Nanobody edits at a site on Clostridium acetobutylicum holo-[acyl-carrier-protein] synthase

Target sequence: MIKGVGVDIIEINRVKNAIDRNYKFIEKLFSRREIAYIKAEKTKAQYIAGRFSAKEAVSKALGTGFRGFSFKNIEIHKDDLGKPIVVLNGGARAIAEGYGKYQVQLSISHDREKAIAYAVLEVF

Starting nanobody sequence: QVQLVESGGGSVQAGGSLRLSCAASGYTVIDYNNGWFRQAPGKEREGVAALSSPLLRTYYADSVKGRFTVSLDNAKNTVYLQMNSLKPEDTALYYCAATDSSVIGLLNPGNYDYWGQGTQVTVSA

This is the structural model for those sequences.
């Protein structure tokens, strides 16, 4: 069944401004593997905005409200076809496993100004 | 060595405004998540507003949306809470708080490592 849904939208310029201030902020928000993907990307601000909104959307789908866990606990990877996949660790995984067997579906889209992510938590 | 000192509290009539300041030392405000919390007598401490780092997104409790604004001045190393259209229900001891942790849920007081002493806000009918 669908246990939760989450959506998040972010202005790409927020990410551009954060990069301009101190690009190393990505080390606080992203895992080493995710940083490797970021470094390979041509349009870094757009990519980061999409992945950040994805983490927020997944958090909302988990139903965490005001509960806290690290942004690194929600990792966005790719499958062989380039489709984004969600890997939950730490506190985020504990919440999802508390519901039972689960799967998180994710879609990310953008235009020139904004990135949006949509997440669905399925529980079996 | 992190220190947070609130100021700007006081008494005001309903409908009035106050601006709280949180002077920070031992860290740079733009590099941390900064939050405002309040506690009324007999109630639990609750999140009011937060300003995330590094993306500078703002988060507000539903009860204060449209009336309160969180901001910072990095040159003064100070975080602000502008409180407009104040109601008697806003009466509480207000705290600022900070964390360098990259957490989701910035209105949860349990996610913050450093706290100020609080400043009293009293709103009369």
């Amino acid at each position: 069944m669908i246990k939760g849904v989450g959506v998040d939208i972010i202005e790409i310029n927020r990410v551009k401004n954060a990069i301009d201030r101190n690009y190393k902020f990505i080390e606080k928000l992203f895992s080493r593997r995710e940083i490797a993907y970021i470094k390979a990307e041509k349009t870094k601000a757009q990519y980061i905005a999409g992945r950040f909104s994805a983490k927020e959307a997944v958090s909302k789908a988990l139903g965490t409200g005001f509960r806290g866990f690290s942004f690194k606990n929600i990792e966005i990877h790719k499958d062989d076809l380039g489709k984004p996949i969600v890997v939950l660790n730490g506190g985020a995984r504990a919440i999802a496993e508390g519901y039972g067997k689960y799967q998180v579906q994710l879609s990310i889209s953008h235009d020139r100004e904004k990135a949006i992510a949509y997440a669905v938590l399925e529980v079996f | 060595q992190v220190q947070l000192v609130e100021s700007g509290g006081g008494s005001v009539q309903a409908g009035g405004s106050l601006r709280l300041s949180c002077a920070a030392s031992g860290y740079t405000v733009i590099d941390y998540n900064n939050g405002w919390f309040r506690q009324a007598p007999g109630k639990e401490r609750e999140g009011v507003a937060a300003l995330s780092s590094p993306l500078l997104r703002t988060y507000y409790a539903d009860s204060v949306k449209g009336r309160f604004t969180v901001s910072l001045d990095n040159a003064k190393n100070t975080v602000y809470l502008q409180m407009n259209s104040l109601k008697p229900e806003d009466t509480a001891l207000y705290y600022c708080a900070a964390t360098d942790s990259s957490v989701i849920g910035l209105l949860n007081p349990g996610n913050y490592d450093y706290w100020g002493q609080g400043t009293q806000v009293t709103v009369s009918a």

The site on the synthase combined helical residues, including R14, F25, K28, L29, F52 and E56, with strand residues D8 to I10 and a loop running from G65 to F71. In the starting binder, CDR2 lay against the helices and reached the strand, while CDR3 followed the loop. Residues are numbered sequentially along each chain, not by an antibody scheme. All structures and binding outcomes here were computed, and none was measured experimentally. Each candidate was made from, and compared with, the current lead, initially the starting nanobody.

1. Changing I to A at position 104 was predicted to be neutral, and the edit was not retained. In CDR3, I104 had rested against target S59, F69 and F71. Alanine gave up S59 but kept both aromatic contacts and the backbone hydrogen bond to F69, which may explain why the shorter side chain was tolerated. Binder R57 also lost contact with target F52.

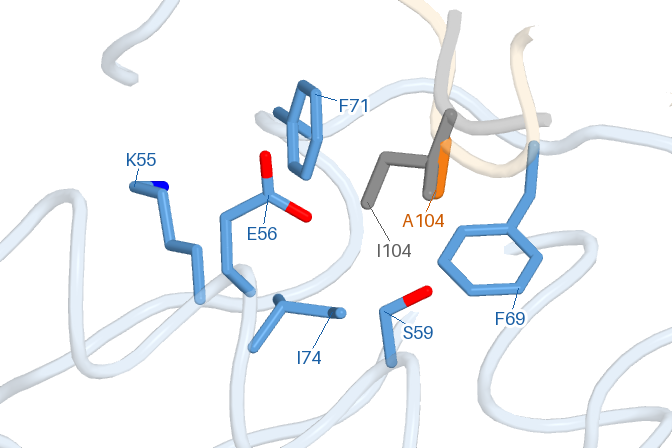
I to A at position 104 beside target K55, E56, S59, F69, F71 and I74, with the old side chain in gray, the new one in orange and target residues in blue. Dashes in these pictures mark polar contacts in a single prediction; the text follows the consensus of the predictions, so the two can differ.

2. With S to L at position 52, predicted binding was stronger, and this candidate became the current lead. The CDR2 serine had made no consistent contact, whereas leucine reached target F52 and F71. Binder L55 also gained contact with target R14. Replacing a small polar group with a hydrocarbon side chain probably helped cover the aromatic surface.

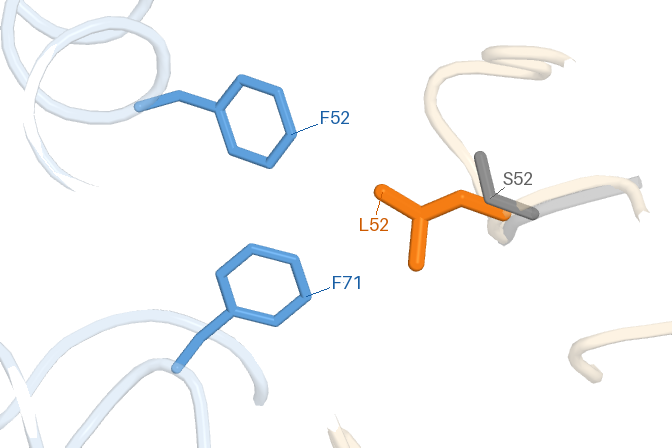
S to L at position 52, with target F52 and F71.

3. The edit S to P at position 101 was predicted to be beneficial and was carried forward. Proline lay against target K28, where the CDR3 serine had had no lasting partner. Binder P54 and L55 gained contact with target L29, and binder L56 with target R21. These gains came despite the loss of the binder I30 contact with target R21 and of hydrogen bonds from binder D31 and S102 to the target K28 backbone or side chain. Proline restricts the backbone and may have favored a closer nonpolar fit.

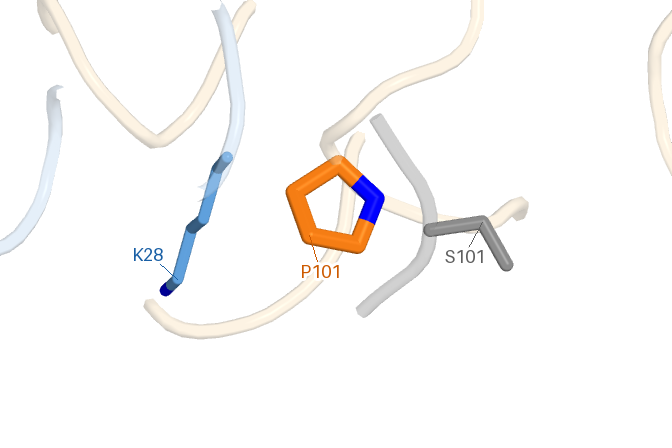
S to P at position 101, with target K28.

4. A candidate combining P to G at position 54 and L to M at position 55 ranked far lower and was discarded. Binder P54 had contacted target F25, K28 and L29, while L55 had nestled among target R14, V15, F25, L29 and F52. Glycine offered only a backbone hydrogen bond to target R21, and methionine merely grazed R14 and R21. Neighboring binder L56 traded its backbone bond to target R14 and its R21 contact for I10 and V15. Loss of hydrophobic packing was a likely cause, though neither edit could be blamed individually.

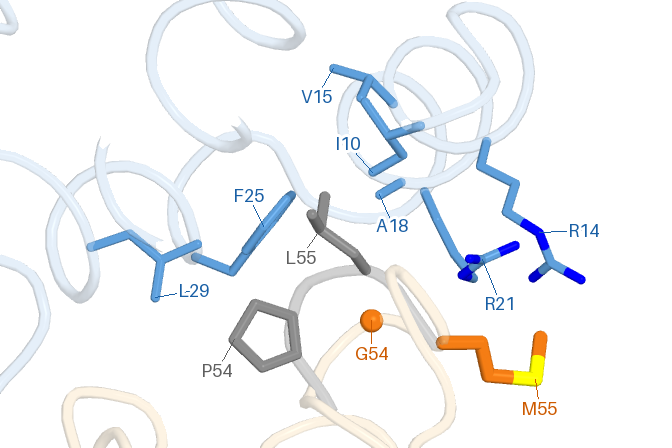
P to G at position 54 and L to M at position 55, with target I10, R14, V15, A18, R21, F25 and L29.

5. Predicted binding was much weaker after Y to L at position 59, so tyrosine stayed. This CDR2 residue had both leaned against target E56 and hydrogen-bonded to it. Leucine cannot donate a side-chain hydrogen bond to a carboxylate, a plausible reason for the decline. The complex could not be modelled reliably, leaving the new contacts unknown.

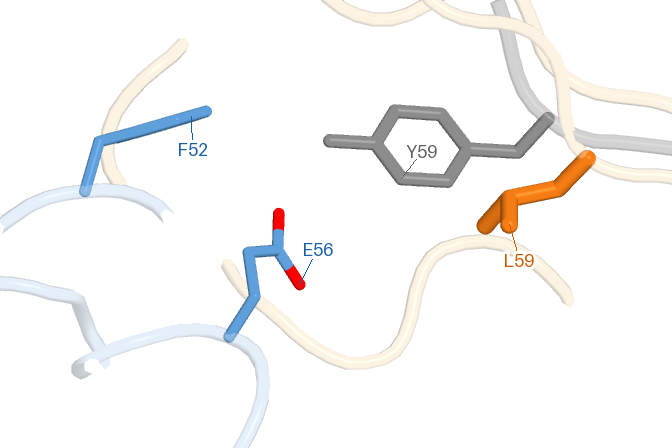
Y to L at position 59, with target F52 and E56.

6. The edit L to F at position 52 ranked worse and was dropped. Phenylalanine preserved the leucine's contacts with target F52 and F71 and added L29. However, binder P54 and L55 both lost target L29, L55 lost target R14, and binder R57 came near the like charge of target K60. The ring may have crowded its CDR2 neighbors, suggesting that the position suited a medium-sized hydrophobic residue.

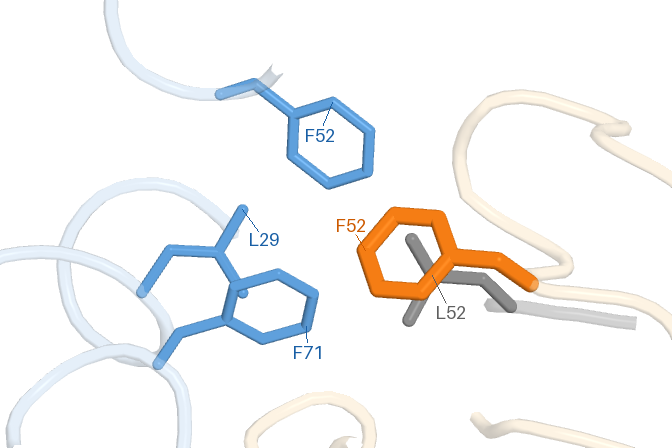
L to F at position 52, with target L29, F52 and F71.

7. Replacing S with G at position 102 was predicted to be deleterious, and the current lead stood. Both residues made the same main-chain hydrogen bond with target F71, so the local contact did not explain the result. Farther away, binder P54 and L55 lost target L29, and L55 lost R14, although binder I104 regained its backbone bond to target F69. Added flexibility in CDR3 may have altered how the binder sat.

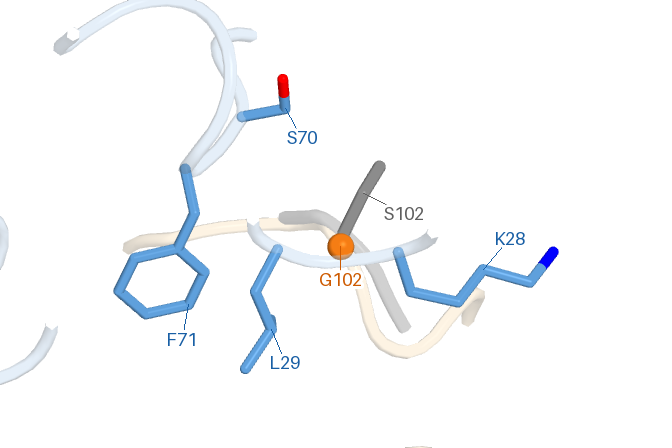
S to G at position 102, with target K28, L29, S70 and F71.

8. Together, I to L at position 30 and I to M at position 104 ranked higher, and both entered the current lead. Position 30, in CDR1, had no persistent target contact before or after. Methionine kept the isoleucine's contacts with target S59, F69, S70 and F71, extended to K55, E56 and I74, and formed the backbone hydrogen bond with F69. Its long, flexible chain appeared to suit the space between helix and loop. The contacts pointed toward position 104, but neither edit was tested alone.

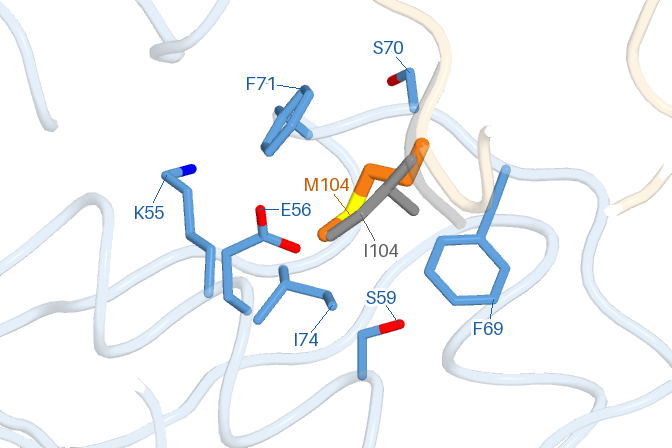
I to M at position 104, with target K55, E56, S59, F69, S70, F71 and I74.

9. With S to L at position 53, the candidate ranked lower and was set aside. The CDR2 serine had only brushed target R21, and leucine found no regular partner. Binder L55 lost target L29, while binder R57 moved away from the like charge of target R14. The larger side chain brought no new packing and may have disturbed the loop.

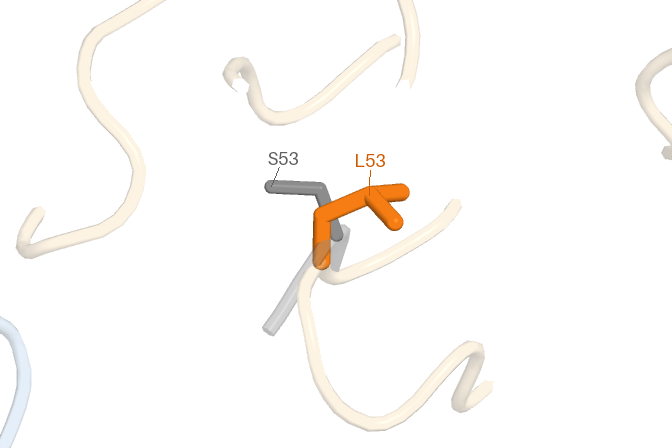
S to L at position 53, with no target residue near enough to be drawn.

10. Changing V to W at position 103 weakened predicted binding, and valine was kept. It had sat at the fringe of target F69, S70 and F71, whereas tryptophan pressed against G68 and F69. Binder D31 gained a salt bridge with target R21 and a backbone hydrogen bond with K28, but binder P54 and L55 lost target L29, and L55 lost R14. Accommodating the bulky ring in CDR3 may have cost packing in CDR2.

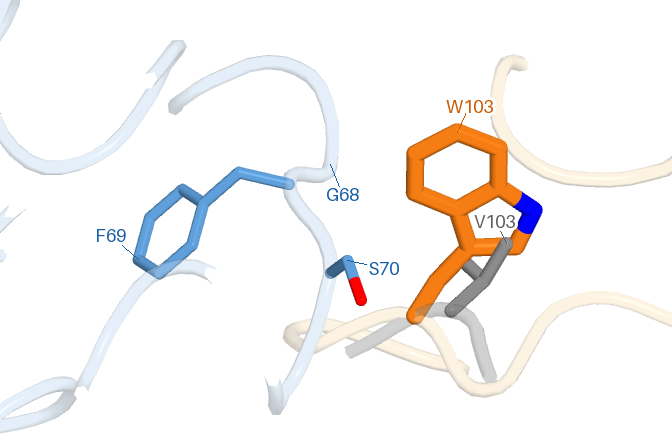
V to W at position 103, with target G68, F69 and S70.

11. The edit S to E at position 53 left the ranking about the same and was not adopted. In place of the serine's marginal contact with target R21, glutamate formed a salt bridge with target K28. The negative charge suited these basic neighbors, but the cost of removing water from the charged groups may have offset the attraction.

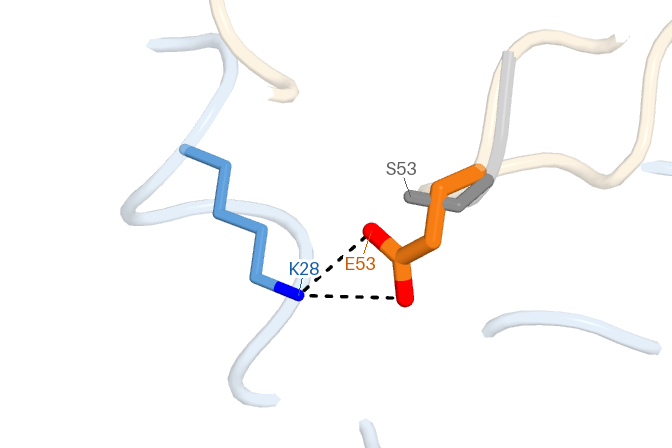
S to E at position 53, with target K28.

12. Substituting R with Y at position 57 was predicted to be strongly deleterious, and the candidate was rejected. The CDR2 arginine had formed salt bridges with target D8 and E56, hydrogen-bonded to the I9 backbone, and lain against I10, R14 and F52. No dependable binding arrangement emerged for tyrosine. An uncharged ring presumably could not replace arginine between the acidic groups, even though it removed a positive charge near target R14.

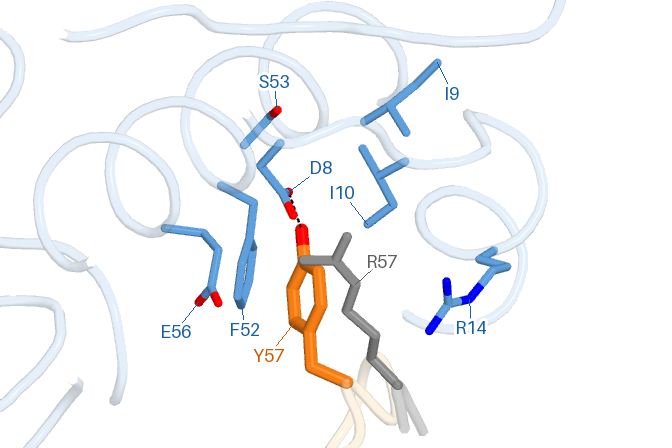
R to Y at position 57, with target D8, I9, I10, R14, F52, S53 and E56.

13. Pairing L to A at position 55 with N to G at position 111 gave much weaker predicted binding, and neither edit was kept. Binder L55 had occupied the patch around target V15, F25, L29 and F52, while N111 in CDR3 had only skimmed target R67 and G68. The edited binder's placement was too uncertain to assign contacts. Removing most of the leucine side chain seemed the likelier cause, but a contribution from glycine could not be excluded.

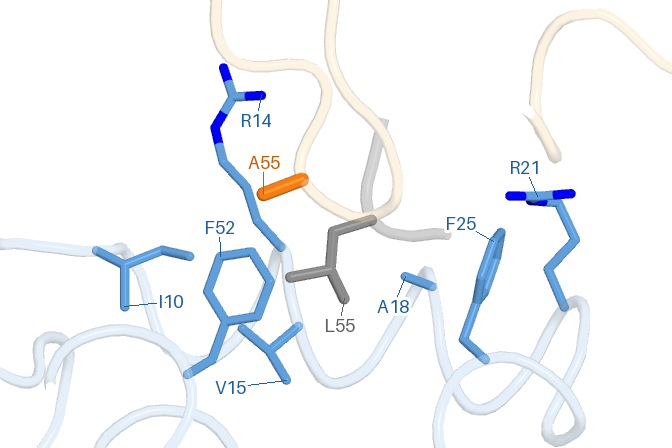
L to A at position 55, with target I10, R14, V15, A18, R21, F25 and F52.

14. The candidate carrying S to D at position 102 ranked far worse and was not pursued. Aspartate contacted target K28, but the serine's main-chain hydrogen bond with target F71 disappeared and the binder shifted. Binder P54 and L55 again lost target L29, and L55 lost R14; a new salt bridge between binder D31 and target R21 did not compensate. Taken with the glycine result, this suggested that a small, uncharged side chain helped seat CDR3.

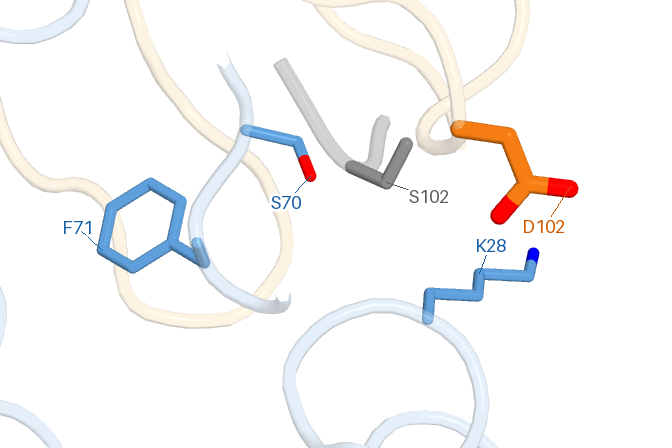
S to D at position 102, with target K28, S70 and F71.

15. A change of V to I at position 103 was predicted to be neutral, leaving the current lead in place. Both side chains made only glancing contact with target F69, S70 and F71. This peripheral position apparently tolerated an extra carbon, though not the bulk of tryptophan.

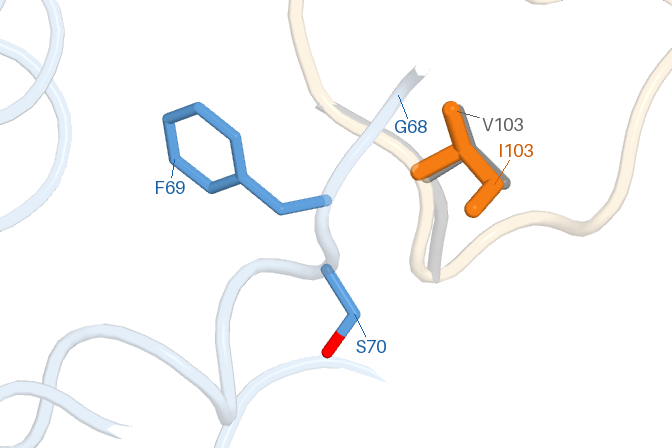
V to I at position 103, with target G68, F69 and S70.

16. After S to R at position 53, predicted binding was far weaker, so serine remained. Like serine, arginine scarcely met target R21. Binder R57 lost its contact with target I10 and moved away from the charge of R14. These small changes did not explain the size of the decline. Repulsion from target R21 and K28 was one possibility, consistent with glutamate being tolerated and leucine costing less.

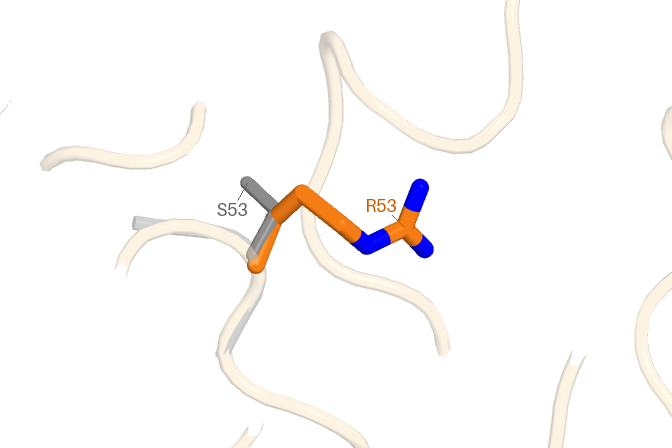
S to R at position 53, with no target residue close enough to be drawn.

17. The edit Y to H at position 59 ranked lower and was not taken up. Histidine hardly reached target E56, and the tyrosine's hydrogen bond was lost. Binder P54 and L55 also lost target L29, while binder D100 gained a salt bridge with target K28. Histidine fared less poorly than leucine had, but both results suggested that tyrosine's length and hydroxyl group mattered.

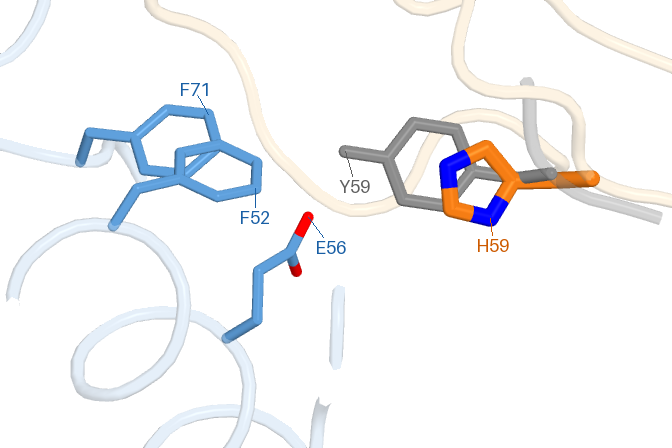
Y to H at position 59, with target F52, E56 and F71.

18. Changing L to F at position 55 was predicted to be deleterious, and leucine was retained. Phenylalanine kept the contacts with target R14, V15, F25, L29 and F52 and added I10 and A18. However, binder L56 lost target R21, and binder R57 drew away from target R14. The ring may have displaced its neighbors, and neither its broader contact nor a new salt bridge from binder D100 to target K28 made up the difference.

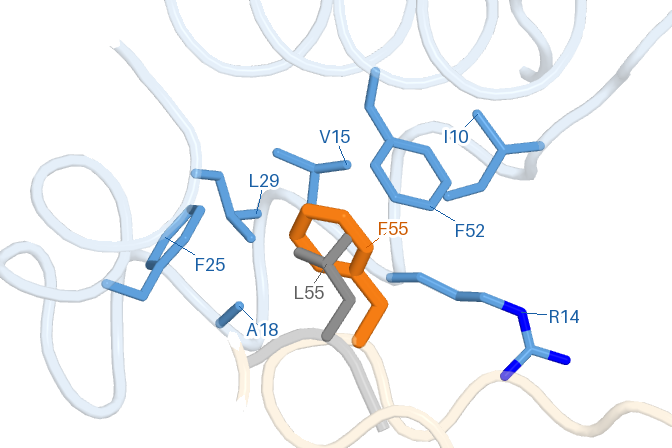
L to F at position 55, with target I10, R14, V15, A18, F25, L29 and F52.

The best design overall was candidate 8, which carried I to L at position 30, S to L at position 52, S to P at position 101 and I to M at position 104. It ranked far higher than the starting nanobody, and its interface was predicted with confidence.

Final nanobody sequence: QVQLVESGGGSVQAGGSLRLSCAASGYTVLDYNNGWFRQAPGKEREGVAALLSPLLRTYYADSVKGRFTVSLDNAKNTVYLQMNSLKPEDTALYYCAATDPSVMGLLNPGNYDYWGQGTQVTVSA

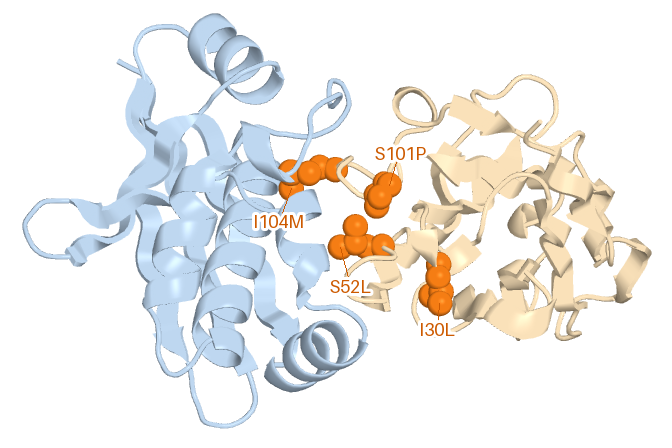
The whole final complex, with the target in pale blue, the binder in pale orange and side chains that differ from the start as orange spheres.

Against this target, the predictions favored a CDR2 that combined polar anchors with closely fitted hydrophobic residues. The anchors were arginine at binder position 57, bridging target D8 and E56, and tyrosine at 59, hydrogen-bonding to E56. Leucine at binder positions 52 and 55, alongside proline at 54, covered the surface formed by target V15, F25, L29, F52 and F71. In CDR3, the predictions favored proline at 101 against target K28 and serine at 102, whose backbone paired with target F71. Methionine at 104 reached between helix and loop, although its predicted benefit was seen only together with leucine at 30.

The predictions disfavored replacing either polar anchor, enlarging binder positions 52 or 55 to phenylalanine, and placing leucine or especially arginine at 53, glycine or aspartate at 102, or tryptophan at 103. Paired edits that removed L55 also ranked far lower. Added contacts or salt bridges did not by themselves strengthen predicted binding, and candidates that lost the packing of binder P54 and L55 against target L29 consistently ranked worse.